# Editing a nanobody against a RelE/ParE family toxin

The starting design is a 122-residue nanobody that sits across the helices and a short strand of its target, a type II toxin-antitoxin system RelE/ParE family toxin from Mucilaginibacter.

Target sequence: MDEFEIFWSDEARKTFVEVIEYLEYKWTIKEINDFISRTDSILIKIRTNPFLFQQHKNDPSIRQAVLHPNVSLLYRVTDDQKIIFLLTFWDNRQDSERLKIE

Starting nanobody: QVQLQESGGGLVQAGGSLRLSCAAAGRTRYLRTMGWFRQAPGKEREFVGTMNLNDGSTYYADSVKGRFIISRDNAKNTVYLQMNSLKPEDTAVYYCAASYLYRKTRDEFLYWGQGTQVTVSS

In silico complex, binder last:
Amino acid sequence: MDEFEIFWSDEARKTFVEVIEYLEYKWTIKEINDFISRTDSILIKIRTNPFLFQQHKNDPSIRQAVLHPNVSLLYRVTDDQKIIFLLTFWDNRQDSERLKIE
Amino acid sequence: QVQLQESGGGLVQAGGSLRLSCAAAGRTRYLRTMGWFRQAPGKEREFVGTMNLNDGSTYYADSVKGRFIISRDNAKNTVYLQMNSLKPEDTAVYYCAASYLYRKTRDEFLYWGQGTQVTVSS
Repeated sequence: MDEFEIFWSDEARKTFVEVIEYLEYKWTIKEINDFISRTDSILIKIRTNPFLFQQHKNDPSIRQAVLHPNVSLLYRVTDDQKIIFLLTFWDNRQDSERLKIE
Repeated sequence: QVQLQESGGGLVQAGGSLRLSCAAAGRTRYLRTMGWFRQAPGKEREFVGTMNLNDGSTYYADSVKGRFIISRDNAKNTVYLQMNSLKPEDTAVYYCAASYLYRKTRDEFLYWGQGTQVTVSS
């Protein structure tokens, strides 16, 4: 199989919605739509190229894609099973020690 | 938050037709996809079909292609599932689902309705 299968953790589902709700409160409709479109584009790209984005320094199985100056997607690649597991959407300005990855 | 409410389920004889509705309320302006899944007793929830809310294009599971038609109203807050030539195998709880993304996989649907029962008798 040439494509990886994407699964969403409960944390990723929750944080994706939270980012959109936060952006709706602070940002324009255009900015929210741009974020959604970029997320969709990145999810398409990683299915065939899961190692495209930077490794997380503390766990080489975890990759970090910047979706917006303030928001990144963290995901885990399990190469032998062809699985991508979305871990969280988080604010890049937050202290990295608050980031919780399993 | 988005709330989804299905309606239109019921009992119908094989060969008949039924139209399901799904009304979306709340933060609906960023939705990109709405679609339908179903779950028969003892089986996993399976994909039925989706509609891209920007261009109206649709995609269907092979088991329903040609018999089921997804449409929407002009306000784009309600989608419909027209089910024709119904078979006993179509008996299931039908769920409406919505996503901010264009994909059709179950995990990418973030919002789900409570379901509506469709029973097709022979």

Residues are numbered sequentially along each chain, without an antibody numbering scheme. In the nanobody's CDR1 loop, R27 pairs with the target's acidic E21 and E24, while Y30 and R32 lie against the helix carrying target N33 and I36. In CDR3, Y100, L101 and L110 cover a hydrophobic patch around target F16, and D107 and E108 reach the strand at target F7 and W8.

All structures here are computed, so every effect on binding is a prediction rather than a measurement. Each mutant is built on the best design so far, called the baseline, and compared with it.

## R29T and R103F

What happens on replacing R29, which rests on target I29, and R103, which grazes target D40 and I44? The pair is predicted to be neutral, and the baseline stays. Neither new residue holds a steady contact, though binder Y102, K104 and D107 gain packing that may compensate.

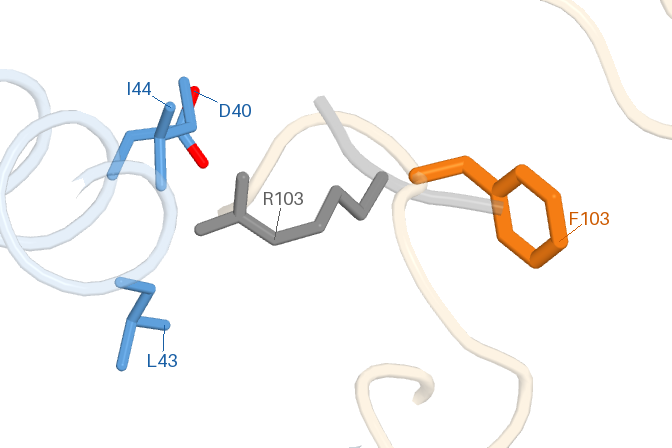
R103F near target D40, L43 and I44, with the old side chain in gray, the new in orange and target residues in blue. Each close-up shows one of several predicted models, with close polar atoms joined by dashes; some don't hold up in repeat predictions, and the text doesn't count them.

## Y100I and Y102D

Y100 lies against target F16, I20 and I36, and Y102 brushes target D40. How do isoleucine and aspartate compare? They come out behind in the prediction. I100 keeps the same neighbors, and D102 makes a backbone hydrogen bond to D40 but brings two negative charges together. That repulsion is a plausible cost, as is losing the ring at 100.

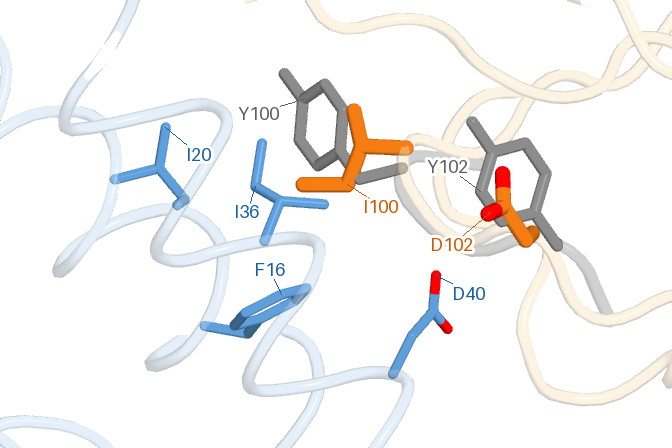
Y100I and Y102D with target F16, I20, I36 and D40.

## R103M and L110Y

R103 only skims the target, whereas L110 sits on target W8, R13 and F16. What do methionine and tyrosine change? They are predicted to be tolerated, with no gain, and are not kept. M103 reaches target R47, while Y110 keeps R13 and exchanges W8 and F16 for target V17, perhaps an even trade.

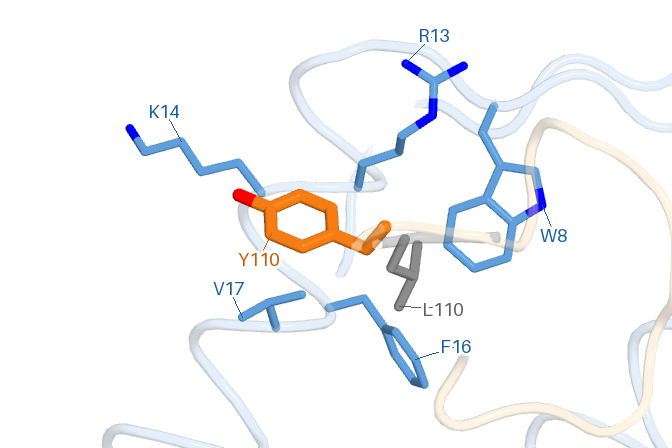
L110Y among target W8, R13, F16 and V17.

## Y102R and F109N

Y102 lightly touches target D40, and F109 has no steady partner on the target. Does editing them matter? Predicted affinity falls, and the mutant cannot be placed on the target with confidence. The old contacts do not explain this, although F109 might help support the loop's shape.

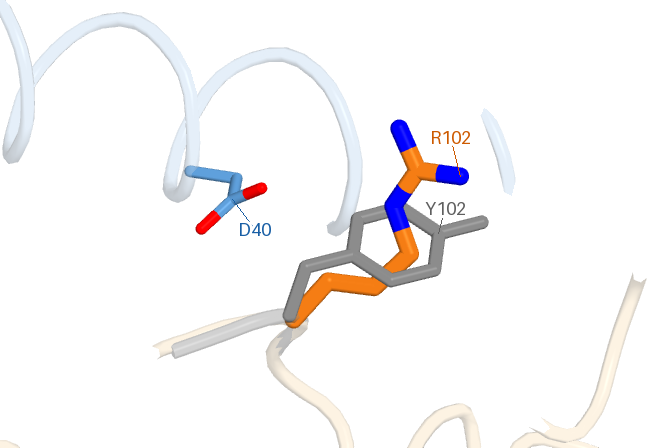
Y102R beside target D40.

## Y30M and Y100R

Y30 nestles among target E24, I32, N33 and I36, and Y100 covers target F16, I20 and I36. Can flexible side chains stand in for these rings? The pair is predicted to be strongly deleterious, and no reliable pose emerges. Arginine's charge probably suits the hydrophobic patch poorly, but either edit could be responsible.

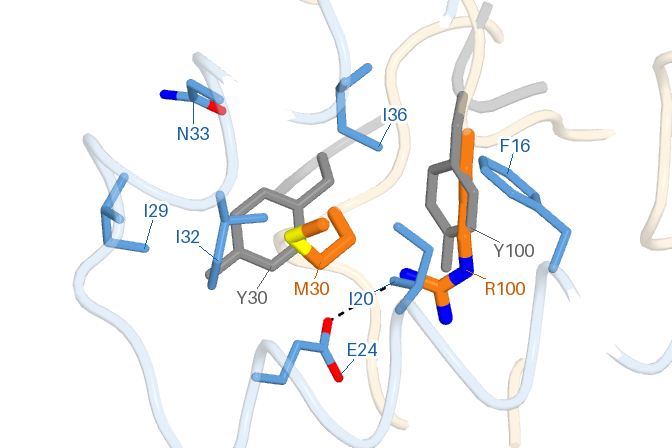
Y30M and Y100R with target F16, I20, I32 and I36.

## L101T and D107Y

L101 contacts target W8, F16 and D40, while D107 touches target F7 and forms a salt bridge with target R13. How do threonine and tyrosine fare? They come out far behind in the prediction, with the binding geometry unresolved. Threonine may be too short and polar to cover the aromatic residues, and tyrosine may crowd the strand.

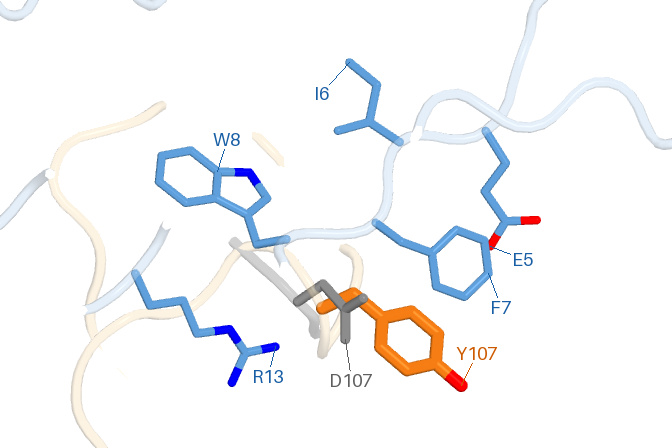
D107Y near target E5, F7, W8 and R13.

## R29L and R32Q

R29 leans on target I29, and R32 hydrogen-bonds to target N33 and S37 while lying over I36. What if both lose their charge? The edits are predicted to be damaging, and the model finds no convincing placement. Since R29 was replaced in a neutral mutant, suspicion falls on R32Q, which has less reach and fewer hydrogen-bond donors.

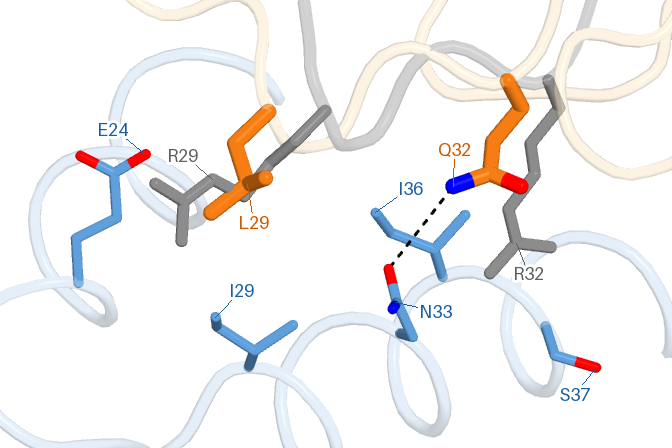
R32Q and R29L with target I29, N33, I36 and S37.

## R29Y, Y30I and F109Y

R29 meets target I29, Y30 fits against target I32 and I36, and F109 makes no lasting contact. What comes of moving the tyrosine back one place and adding a hydroxyl at 109? Predicted affinity falls sharply. With no trustworthy pose, one guess is that branched isoleucine cannot fill the space of the ring at 30.

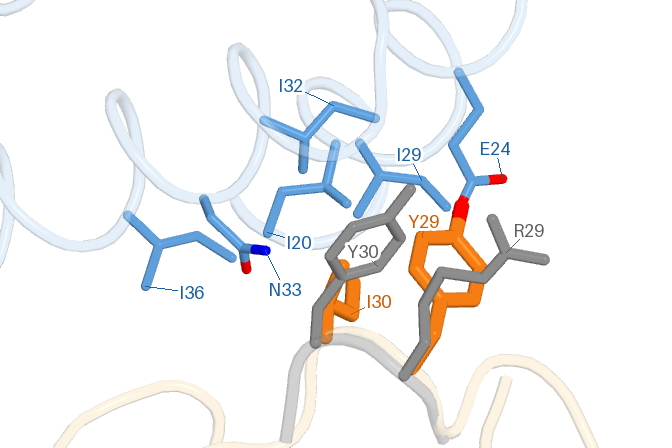
Y30I and R29Y with target E24, I29, I32 and I36.

## R27E, Y30T and Y102L

R27 forms salt bridges with target E21 and E24, Y30 also touches E24, and Y102 grazes target D40. How does a charge reversal do alongside two smaller side chains? It is predicted to be highly damaging, and the pose is uncertain. E27 would face like charges and T30 would cover less surface, so both may contribute.

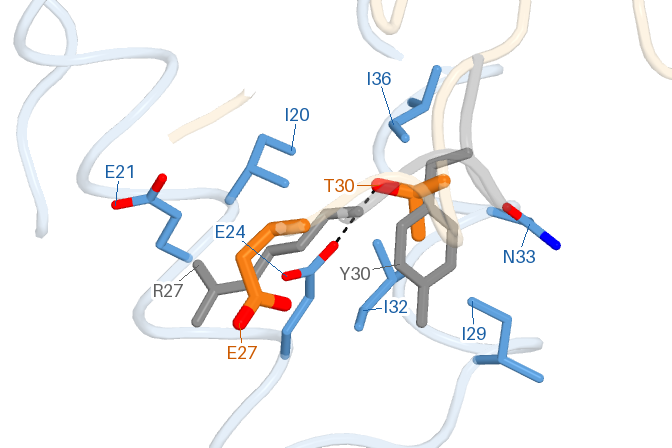
Y30T and R27E with target E21, E24, I32 and I36.

## R106N and D107R

R106 has no steady target contact, and D107 pairs with target R13. What does shifting the arginine to 107 do? Predicted affinity falls. R107 forms a salt bridge with target E5, stays on target F7 and makes a backbone hydrogen bond to R13. These contacts look reasonable, but a positive charge near R13 may outweigh them.

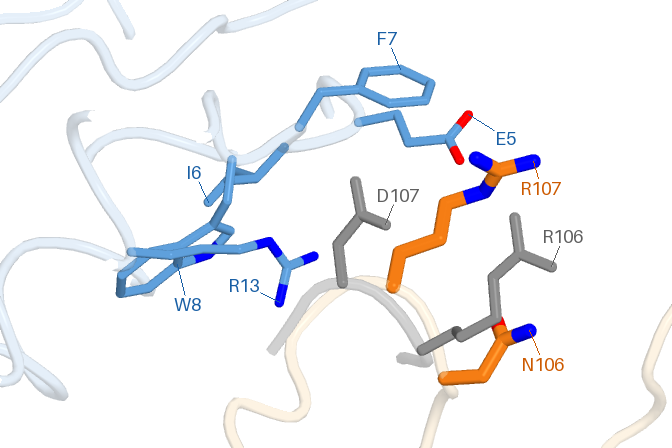
D107R and R106N with target E5, F7, W8 and R13.

## D107S and E108A

D107 sits between target F7 and R13, and E108 rests on target W8. What if both become small and uncharged? The pair is predicted to be beneficial and becomes the new baseline.

S107 packs against W8 and hydrogen-bonds to its backbone, while its own backbone bonds to R13. A108 still touches W8, and binder Y30 gains a hydrogen bond to target E24. Smaller residues may let the loop fit the strand well enough to repay the lost salt bridge, though the edits cannot be credited separately.

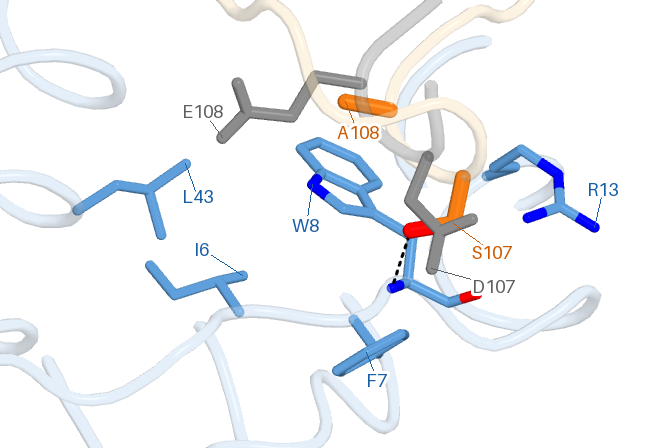
D107S and E108A with target F7, W8 and R13.

## R32S and A108I

R32 bonds to target N33 and S37, and A108 touches target W8. What follows from shrinking one and enlarging the other? The mutant comes out far behind in the prediction and lacks a dependable pose. Serine probably cannot span arginine's hydrogen bonds, and isoleucine may fit awkwardly against W8.

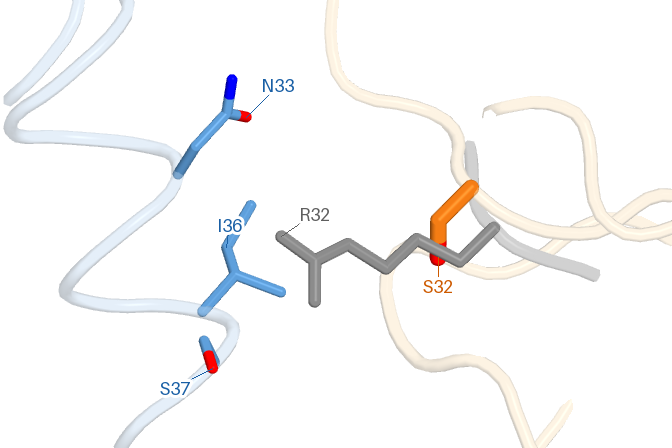
R32S beside target N33, I36 and S37.

## Y30F and Y102N

Y30 now hydrogen-bonds to target E24 and packs among target I29, I32 and I36, while Y102 skims target D40. Can phenylalanine and asparagine substitute? The result is predicted to be neutral, so the baseline is unchanged. F30 keeps the packing without the hydrogen bond, and N102 remains marginal. At 30, the ring seems to matter more than the hydroxyl.

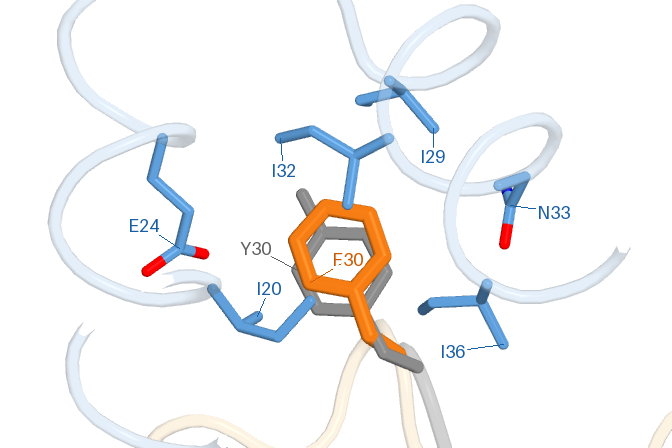
Y30F among target E24, I29, I32 and I36.

## R32Q and A108N

How do amides serve where R32 meets target N33, I36 and S37, and where A108 meets target W8? They are predicted to be severely deleterious, leaving no clear binding arrangement. Each mutant lacking R32 has fallen behind, which suggests that its hydrogen bonds matter, although each also carried another edit.

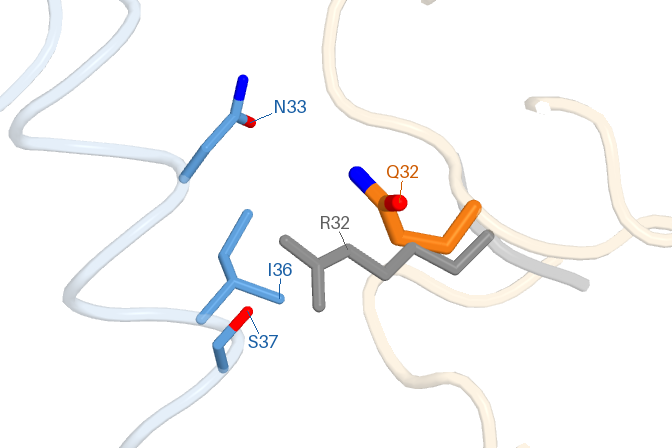
R32Q beside target N33, I36 and S37.

## Y30F, Y102N and F109M

Y30 lies among the target's isoleucines, Y102 brushes target D40, and F109 just reaches target R13. What happens when F109M joins the earlier pair? Predicted affinity rises, and all three edits enter the baseline.

F30 retains its packing, and N102 makes a backbone hydrogen bond to D40. Because the pair alone was neutral, F109M makes the difference in this setting. Yet M109 also only grazes R13, so its contacts do not explain the gain. It may help the loop settle.

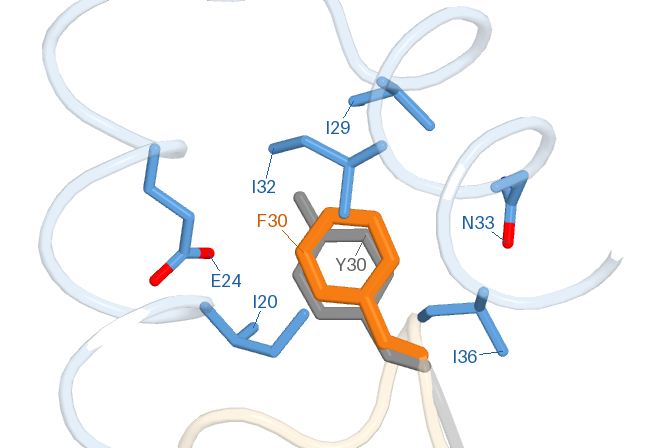
Y30F with target I20, E24, I29, I32, N33 and I36.

## R27W, Y100Q and L110A

R27 pairs with target E21 and E24, Y100 covers target F16 and I20, and L110 lies on target R13, F16 and V17. What results from changing all three? Predicted affinity drops steeply, and no pose is credible. The edits remove a complementary charge and much hydrophobic surface, and any of them could account for the loss.

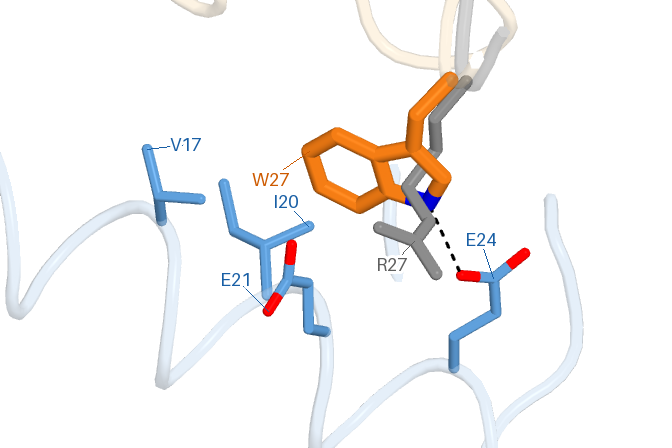
R27W near target V17, I20, E21 and E24.

## R27K and S107V

R27 bridges target E21 and E24, and S107 hydrogen-bonds to target W8 and R13. How do lysine and valine compare? They come out far behind in the prediction. K27 keeps a salt bridge only to E24, and V107 has no stable contact. Valine lacks a hydroxyl for the W8 backbone, a likely cost, though lysine may share the blame.

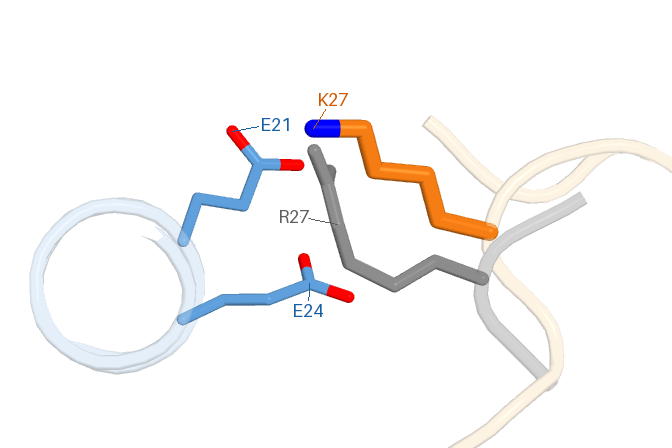
R27K beside target E21 and E24.

## Y100H and R103M

Y100 rests on target F16 and I20, and in this baseline R103 bonds to target D40 and touches target L43. What do histidine and methionine bring? The pair is predicted to be advantageous and is carried forward.

H100 holds the same partners with a smaller ring, and M103 packs against target I6. Binder R32 takes over the salt bridge to D40, while binder R27 loses its bridge to target E21. Removing R103 may free D40 for R32, but R103M was also in a neutral mutant, and neither edit is tested alone.

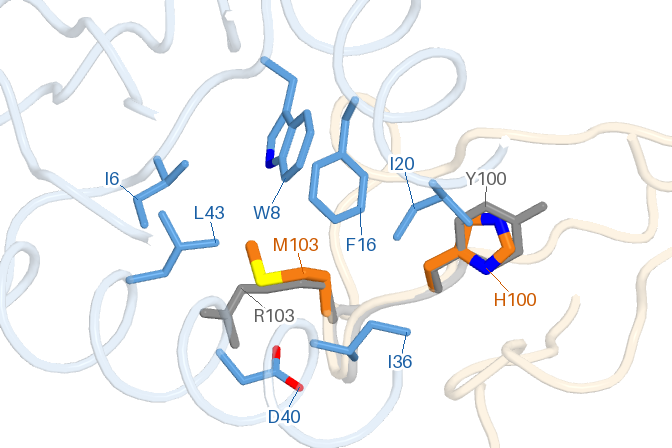
Y100H and R103M with target I6, F16, I20, D40 and L43.

## H100T and M109F

H100 lies against target F16 and I20, and M109 skirts target R13. What if threonine takes position 100 and phenylalanine returns to 109? The combination is predicted to be very damaging. T100 makes only glancing contact with target F16 and I36, and binder R32 loses its bridge to target D40. F109 still hardly reaches R13. Lost ring packing is a likely cause, and undoing F109M may add to it.

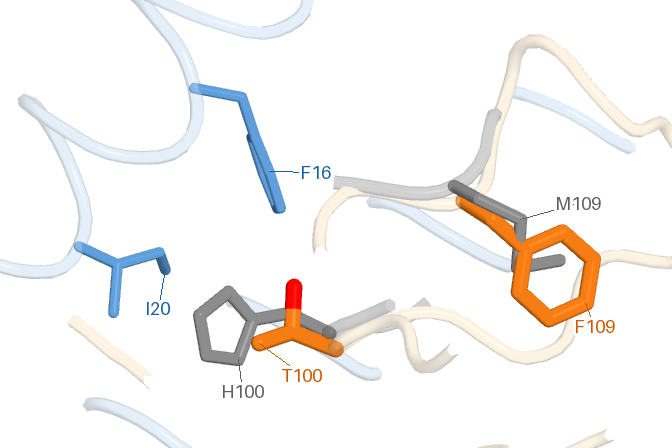
H100T and M109F with target F16 and I20.

## The final design

The best design carries Y30F, Y100H, Y102N, R103M, D107S, E108A and F109M. It comes out far ahead of the start in the prediction, with a confidently modeled interface.

Final nanobody: QVQLQESGGGLVQAGGSLRLSCAAAGRTRFLRTMGWFRQAPGKEREFVGTMNLNDGSTYYADSVKGRFIISRDNAKNTVYLQMNSLKPEDTAVYYCAASHLNMKTRSAMLYWGQGTQVTVSS

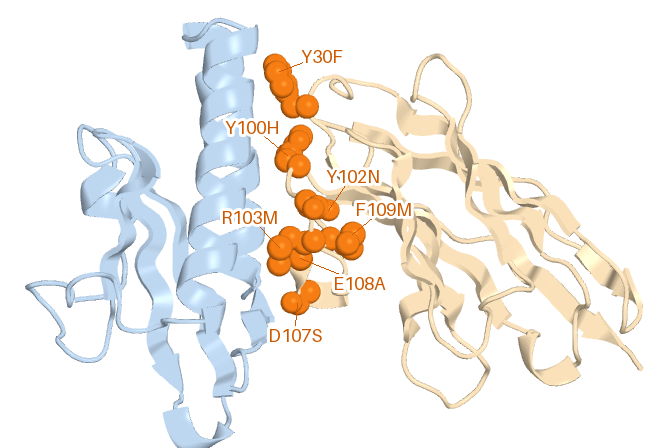
The whole final complex, with the target in pale blue, the binder in pale orange and side chains that differ from the start as orange spheres.

## What this target wants from a binder

The predictions favor a hydrophobic center with flat rings at binder positions 30 and 100. Phenylalanine or tyrosine suits 30, against target I29, I32 and I36, and histidine or tyrosine suits 100, against target F16 and I20. Leucines at 101 and 110 complete the cover, with tyrosine apparently tolerated at 110.

Around that center, they favor arginine at 27 for target E24, and at 32 for target N33, S37 and D40. Beside target W8, the preferred pair is serine at 107 and alanine at 108. Methionine is favored at 109 and fits at 103, asparagine fits at 102, and position 29 looks less demanding.

Because the edits came in groups, the cautions are inferences too. The predictions argue against removing either ring, shortening R32, placing acidic residues opposite target E21, E24 or D40, and putting bulky or branched side chains at 107 and 108, where the loop meets the target's strand.